A minibinder against a DUF4871 domain-containing protein

The binder covers a surface of beta strands and adjoining loops on a DUF4871 domain-containing protein from Bacillales, where aromatic, methionine and proline side chains lie among charged and polar ones. The structures and the effects of mutations described here all come from calculation, not from experiment.

The target, possibly one domain of the full protein, is: MRNFIGFMLLVLILAGCSNEATTISKGWSVTPTIDLKINNEKGEELSDKWIGETGRLAISNNPFIEGKAQKYMWLLWGNQNDLVGKSFKVIATSEKGEEKTVLSDRTLGGSNWGAQASLPSMITLPTLGLWKLDAFVENKLHGTIIVKVGL

The starting minibinder, 93 residues long, is: SFDISGFSEEEQEAIEEIQELYGFFWQLPSLMTNEEFTKELRKILNEYIPSLSEENKEKIVEFFLEPPEAFNLETYKKIMKEFLDLLKELLKQ

This is the structural model for those sequences.
């Protein structure tokens, strides 16, 4: 029998965020990571790194690899009634001027990792370099994250 | 949990391990890449259900790489039921 670690059921996530202050960069510099925390059902604190700003917008800290789809979880802070169940779109713009809609016609889900709304996604960015990800809720810009696409 | 008693013992082992792997894949989004997930998924299929063709193993991989609409218990259960239906269909081939 294969021993695989982990639970198949959804872990209960207690609302809670790290009080860690984070400066999100503007312009064409890579958005810094933040540490977020949740408690599992056993009361143990779990921690993970995210790209973004607590209280605004974050994306999971998976590598962006040229031309390869990877999973990314989006976290959105704000008024829950303005976010949950609302349309979500992400437009990616490269520093070189390429533009790609990487998510469209998606609907934001409920709370996760201390954010009021969340969305799992798969995203592919086609070329190397810096990419700006503009996240829109109901066609209004919610926030921006800049990532580096590598090999 | 799901009623999987209609599958063989080896198939039941695979299903249980896949349930754990899929939950882990989305629970901790920065710990497992798509490549790591698909590698582990193929290992489970190869070990427990070697009778599946390579084409059909890849259909299962493609199924699980589709992003869920949300990550919660209701969506997880829906995806697992859809997986079981897919597996039943592929095992008939």
């Amino acid at each position: 029998m294969r021993n695989f670690i982990g639970f198949m059921l959804l872990v209960l996530i207690l609302a809670g965020c790290s009080n860690e202050a984070t400066t999100i960069s503007k312009g064409w510099s890579v958005t810094p990571t933040i540490d977020l925390k949740i408690n599992n059902e056993k009361g143990e604190e779990l921690s993970d790194k995210w790209i973004g700003e607590t209280g605004r917008l974050a994306i999971s800290n998976n590598p962006f690899i040229e031309g390869k789809a990877q999973k990314y979880m989006w976290l959105l802070w704000g008024n829950q009634n303005d976010l949950v169940g609302k349309s979500f779109k992400v437009i990616a713009t490269s520093e070189k001027g390429e533009e790609k809609t990487v998510l469209s016609d998606r609907t934001l889900g409920g709370s996760n990792w201390g954010a009021q709304a969340s969305l799992p996604s798969m995203i592919t960015l086609p070329t190397l370099g810096l990419w700006k990800l503009d996240a829109f809720v109901e066609n209004k810009l919610h926030g921006t994250i800049i990532v580096k696409v590598g090999l | 949990s799901f009623d999987i008693s209609g599958f063989s013992e080896e198939e039941q082992e695979a299903i249980e391990e896949i349930q754990e792997l899929y939950g882990f894949f989305w629970q901790l989004p920065s710990l497992m890449t798509n490549e790591e997930f698909t590698k582990e998924l193929r290992k489970i299929l190869n070990e427990y259900i070697p009778s599946l063709s390579e084409e059909n193993k890849e259909k299962i991989v493609e199924f699980f790489l589709e992003p869920p609409e949300a990550f919660n218990l209701e969506t997880y259960k829906k995806i697992m039921k859809e997986f079981l239906d897919l597996l039943k269909e592929l095992l008939k081939q």

At the start, binder F25 and W26 in helix 1 rest against target K71. The following loop crosses target W50, M73 and W113, and binder N34 and E35 in helix 2 form hydrogen bonds around target Q70. In a later loop, binder P67 and P68 cover target P120 to M122. Each round compares one mutation with the best design so far, called the reference, and only a mutation that improves on it is carried forward.

Round 1 makes E17R in helix 1, where the glutamate grazes target M1. The variant is predicted to bind better and becomes the reference. The arginine has no lasting contact with the target, so the gain may be an indirect effect of reversing the charge.

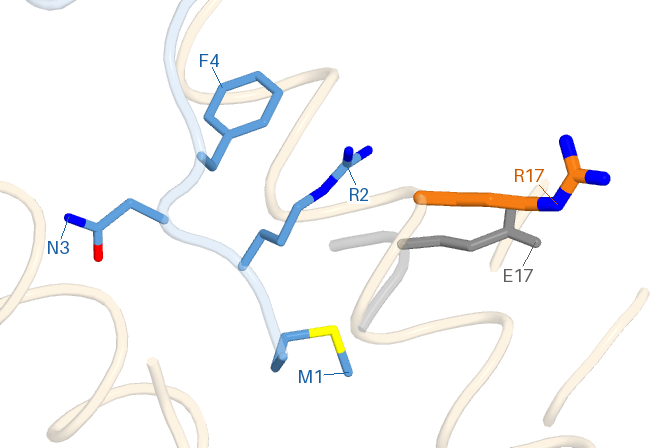
E17R near target M1, R2, N3 and F4, with the old side chain in gray, the new one in orange and the target's residues in blue. The close-ups each come from a single predicted structure, whose polar contacts are dashed; the text goes by what most predictions agree on, which may be fewer bonds.

Round 2 tests Q19Y, at a helix 1 glutamine with no regular partner on the target. The calculation disfavors it. The tyrosine finds no partner either, and the contacts leave the loss unexplained.

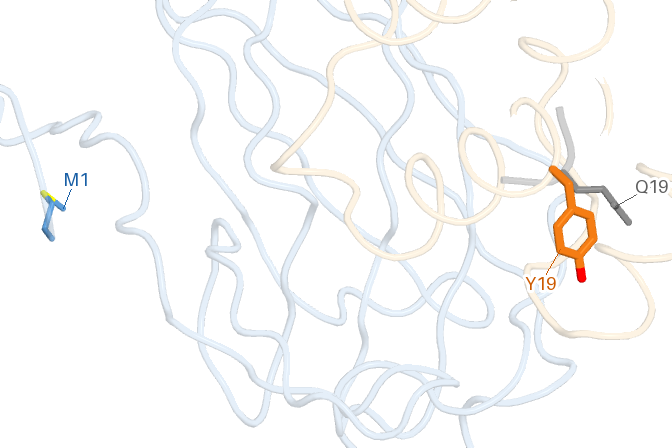
Q19Y, shown with target M1.

In round 3, E20A shortens the next residue of the helix, which also stays clear of the target. Predicted binding is essentially unchanged, and the reference keeps E20. Alanine likewise makes no lasting contact, suggesting that the carboxylate contributes little to recognition.

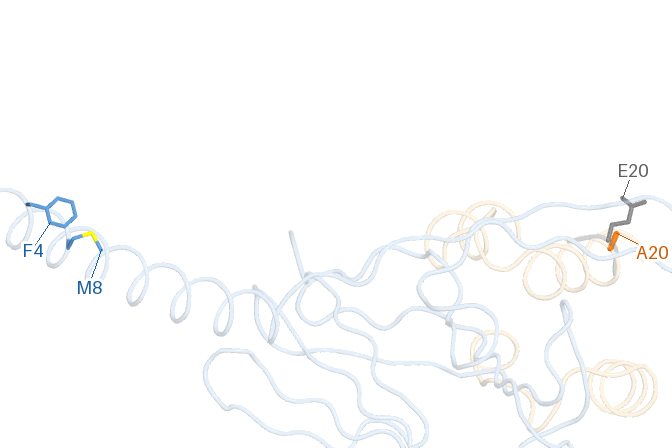
E20A, with target F4 and M8.

Round 4 introduces W26Q in helix 1, where the tryptophan lies against target K71 and P120. The variant is predicted to bind far worse, and it cannot be placed reliably on the target. An indole offers a broad, flat face to a proline ring and to the hydrocarbon part of a lysine, a surface that the smaller, polar glutamine probably cannot supply.

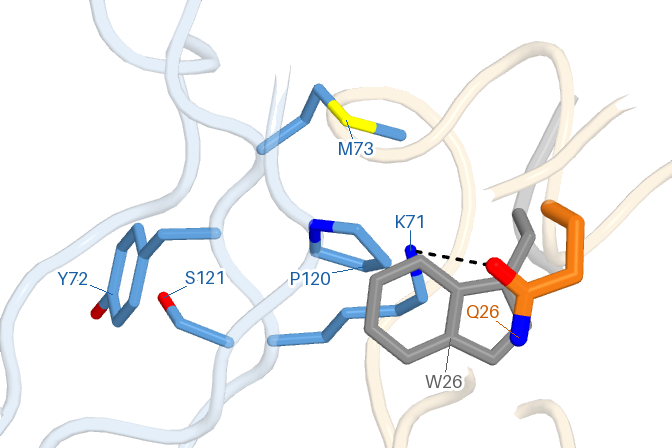
W26Q among target K71, Y72, M73, P120 and S121.

Round 5 makes E69L at a loop glutamate that lightly brushes target R106, T107, L119 and P120. This mutation is disfavored by the calculation. No dependable binding geometry emerges, so any reason is tentative, but leucine may forfeit a loose attraction to R106 while exposing a nonpolar group to water.

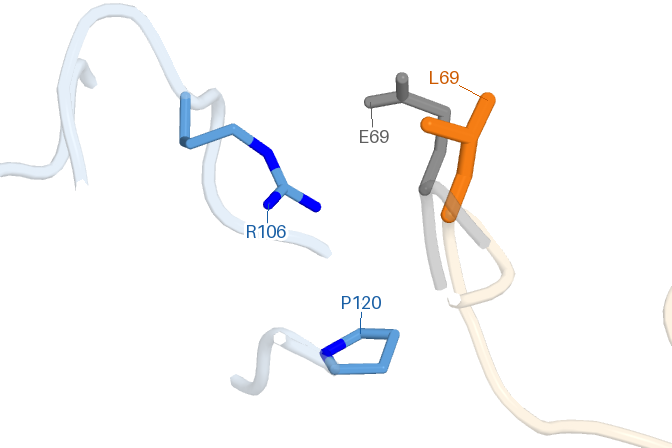
E69L beside target R106 and P120.

Round 6 tests F2Y, in the binder's N-terminal loop, where the phenylalanine has no persistent target contact. Predicted binding is much worse, and the arrangement of the complex becomes uncertain. The added hydroxyl might disturb the binder's own packing, though nothing in the interface contacts accounts for the result.

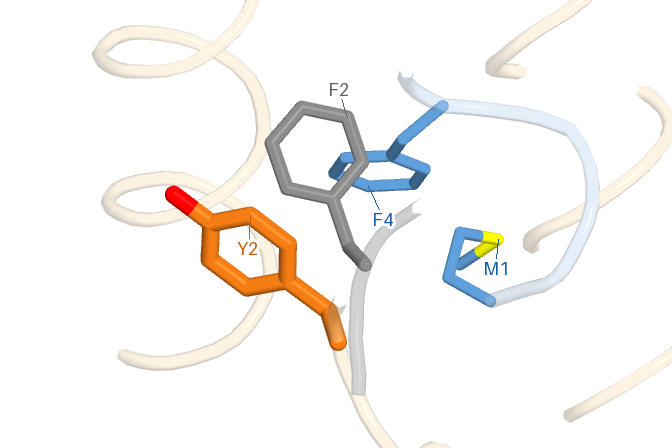
F2Y, with target M1 and F4.

In round 7, P68N replaces a loop proline that sits against target P120 and hydrogen bonds through its backbone to target R106. The calculation strongly disfavors the change and yields no trustworthy placement of the binder. Proline restricts backbone rotation, so it plausibly holds this loop in shape as well as providing a nonpolar contact.

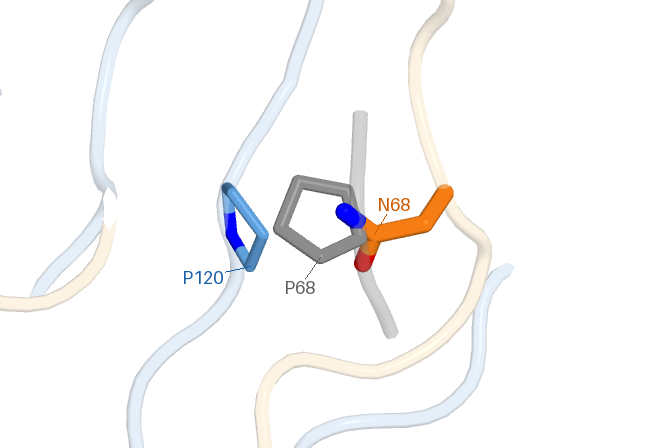
P68N next to target P120.

Round 8 makes F24Y at a helix 1 residue that does not consistently reach the target. The variant is predicted to bind worse. The tyrosine gains no contact of its own, although binder F71 now meets target M73. The cause of the loss is unclear, but a new contact evidently need not mean a better design.

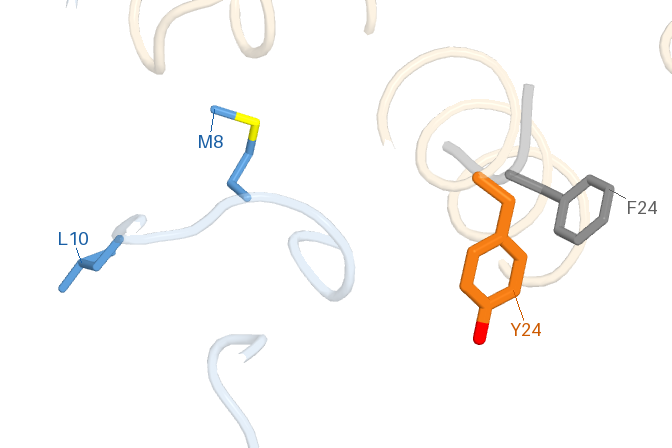
F24Y, shown with target M8 and L10.

Round 9 returns with E69P to the glutamate that skims target R106, T107, L119 and P120. It is disfavored by the calculation. Proline keeps faint contact with all of these but T107. Since leucine and proline both remove the carboxylate, a preference for a polar, negative group near R106 would fit both results.

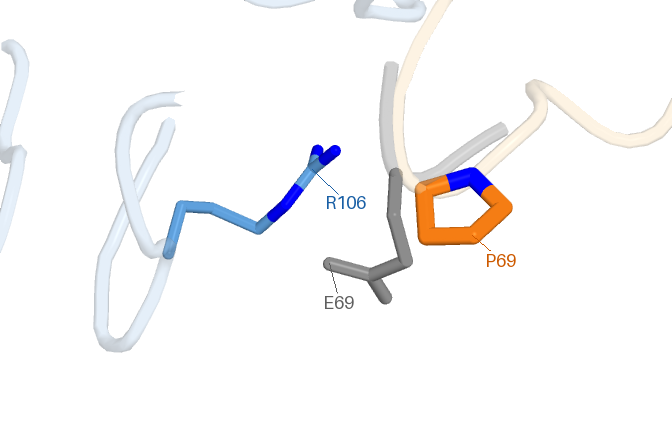
E69P beside target R106.

Round 10 tests Q27H at the end of helix 1, where the glutamine of the reference leans on target L46. Binding is predicted to be worse. The histidine loses that contact, perhaps because its rigid ring cannot follow the path of the flexible glutamine.

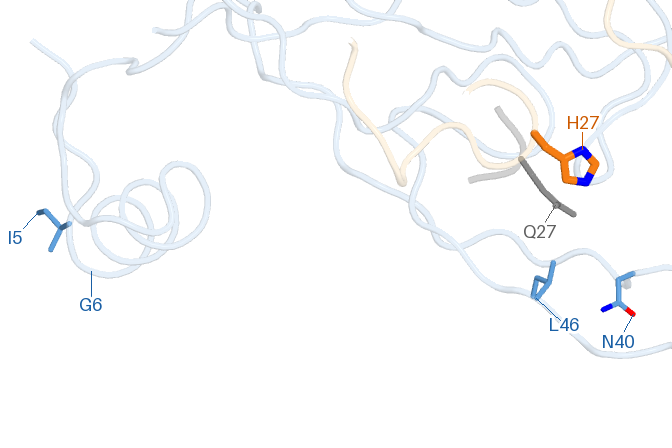
Q27H, with target I5, G6, N40 and L46.

In round 11, S1Y enlarges the binder's first residue, which has no settled contact with the target. The calculation disfavors the mutation. The ring finds nothing on the target to rest on, and the contacts offer no reason for the decline.

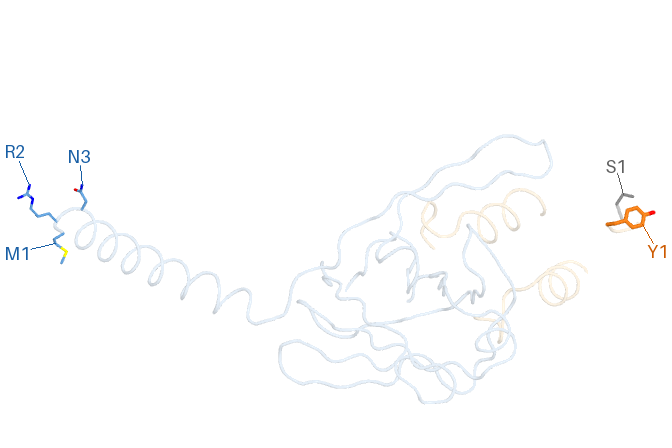
S1Y, shown with target M1, R2 and N3.

Round 12 makes L65F in helix 3, where the leucine only just reaches target M122. The variant is predicted to bind worse, even though the phenylalanine makes fuller contact with M122. Aromatic rings often pair well with methionine, but here the extra bulk may cost more in the surrounding packing than it returns.

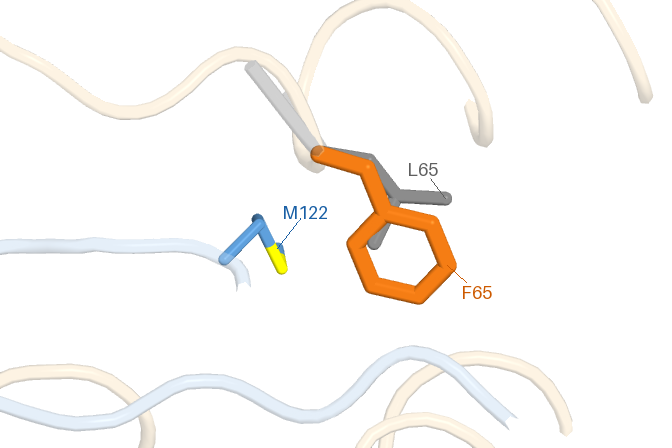
L65F next to target M122.

Round 13 applies W26F to the tryptophan that covers target K71 and P120. This is strongly disfavored by the calculation, which gives no reliable model of the complex. Taken with W26Q, the result suggests that an aromatic ring alone is insufficient and that the site depends on the size and shape of the indole.

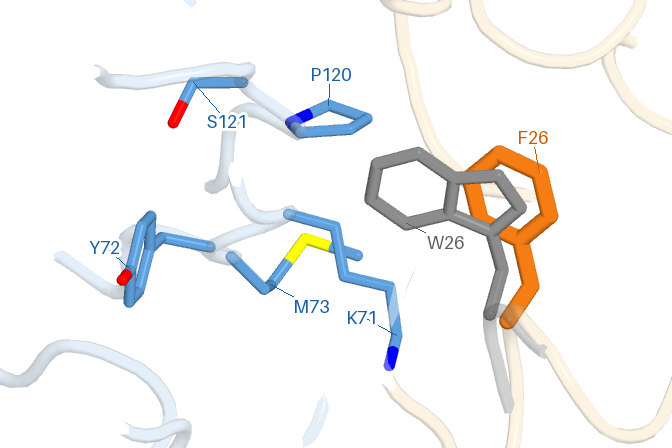
W26F, laid onto the earlier design's pose, among target K71, Y72, M73, P120 and S121.

Round 14 tests P29L in the loop after helix 1. In the reference, this proline nestles against target W50 and S60, and its backbone hydrogen bonds to target K71. The variant is predicted to bind far worse, with no well-defined position on the target. Leucine is bulkier and frees the backbone, so it may spoil both the close fit and the turn that presents the hydrogen bond.

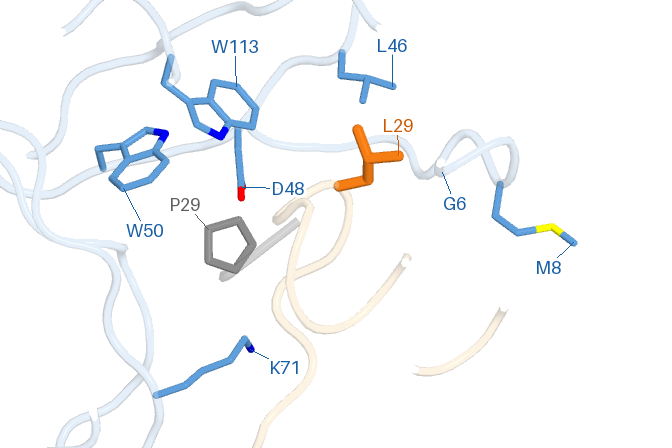
P29L, laid onto the earlier design's pose, with target residues including L46, D48, W50, K71 and W113.

In round 15, E16D shortens a helix 1 glutamate that has no sustained target contact. The calculation disfavors it. Aspartate also stays off the target, while binder F71 again settles against target M73. Aspartate suits helices less well than glutamate does, which could explain a loss that the contacts do not.

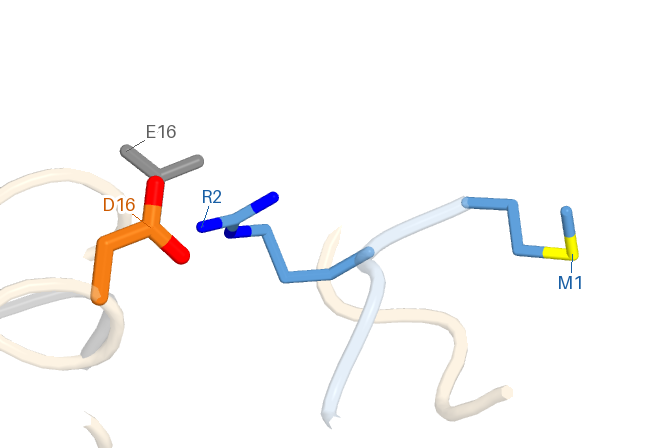
E16D, with target M1 and R2.

Round 16 makes A70E at a loop alanine in glancing contact with target P120. The mutation is favored by the calculation and joins E17R in the reference. The glutamate lies against target G109. Glycine leaves the main chain accessible, and the longer, polar side chain probably benefits from reaching backbone that alanine cannot.

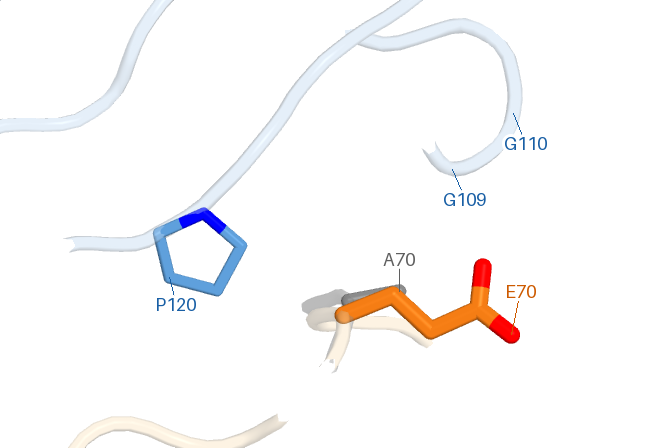
A70E near target G109, G110 and P120.

Round 17 tests L31K in the loop after helix 1, where the leucine makes only marginal contact with target D48 and N62. The variant is predicted to bind far better and becomes the reference. The lysine lies along D48 and forms a salt bridge with it, and binder T33 gains a contact with target Q70. The likely reason is that an acidic target residue now faces a complementary charge, which may also seat the loop more closely.

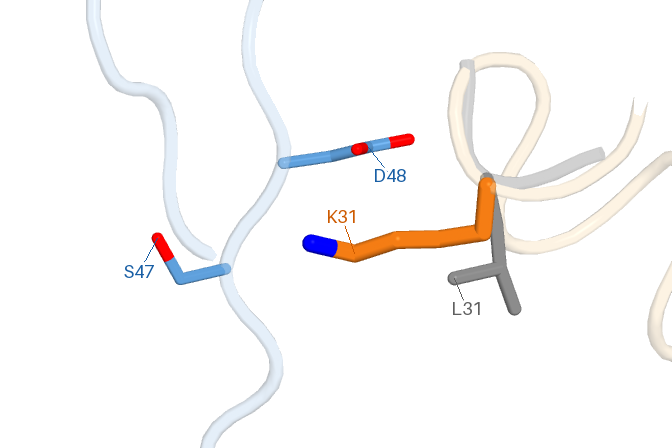
L31K beside target S47 and D48.

The best design overall carries E17R, A70E and L31K. It is predicted to bind far better than the starting design, and its interface is modelled with confidence.

Its sequence is: SFDISGFSEEEQEAIERIQELYGFFWQLPSKMTNEEFTKELRKILNEYIPSLSEENKEKIVEFFLEPPEEFNLETYKKIMKEFLDLLKELLKQ

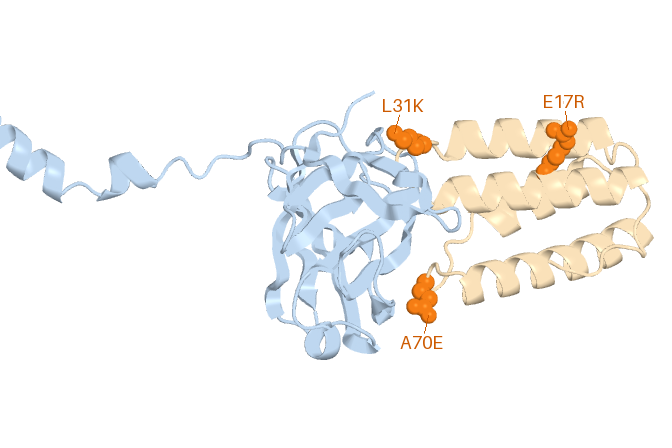
The whole final complex, with the target in pale blue, the binder in pale orange and the side chains that differ from the start as orange spheres.

Against this target, the predictions favor a binder built around closely fitted rings: a full tryptophan at position 26 against target K71, M73 and P120, a proline at 29 against target W50, S60 and M73, and a proline at 68 against target P120. Around them, binder F25, P29 and M32 make backbone hydrogen bonds to target K71, binder N34 and E35 bond at and around target Q70, binder L28 covers target L46 and W113, and binder P67 covers target S121 and M122. Apart from P29, these surrounding residues are untested by mutation, so their roles rest on the modelled structure alone.

Beyond that core, the predictions favor long polar side chains matched to their neighbors. Lysine at 31 pairs with target D48 and gives the largest predicted gain. Glutamate at 70 rests on target G109 and, in the final complex, hydrogen bonds to the backbone of target G110. Glutamine is preferred at 27 against target L46, glutamate at 69 near target R106, and arginine at 17 despite having no clear partner.

The calculations argue against shrinking the binder's W26, replacing P29 or P68, making position 69 nonpolar, or enlarging L65 to phenylalanine. They also caution against treating positions outside the interface as free to change, since tyrosine at 1, 2, 19 or 24 and aspartate at 16 are each predicted to weaken binding.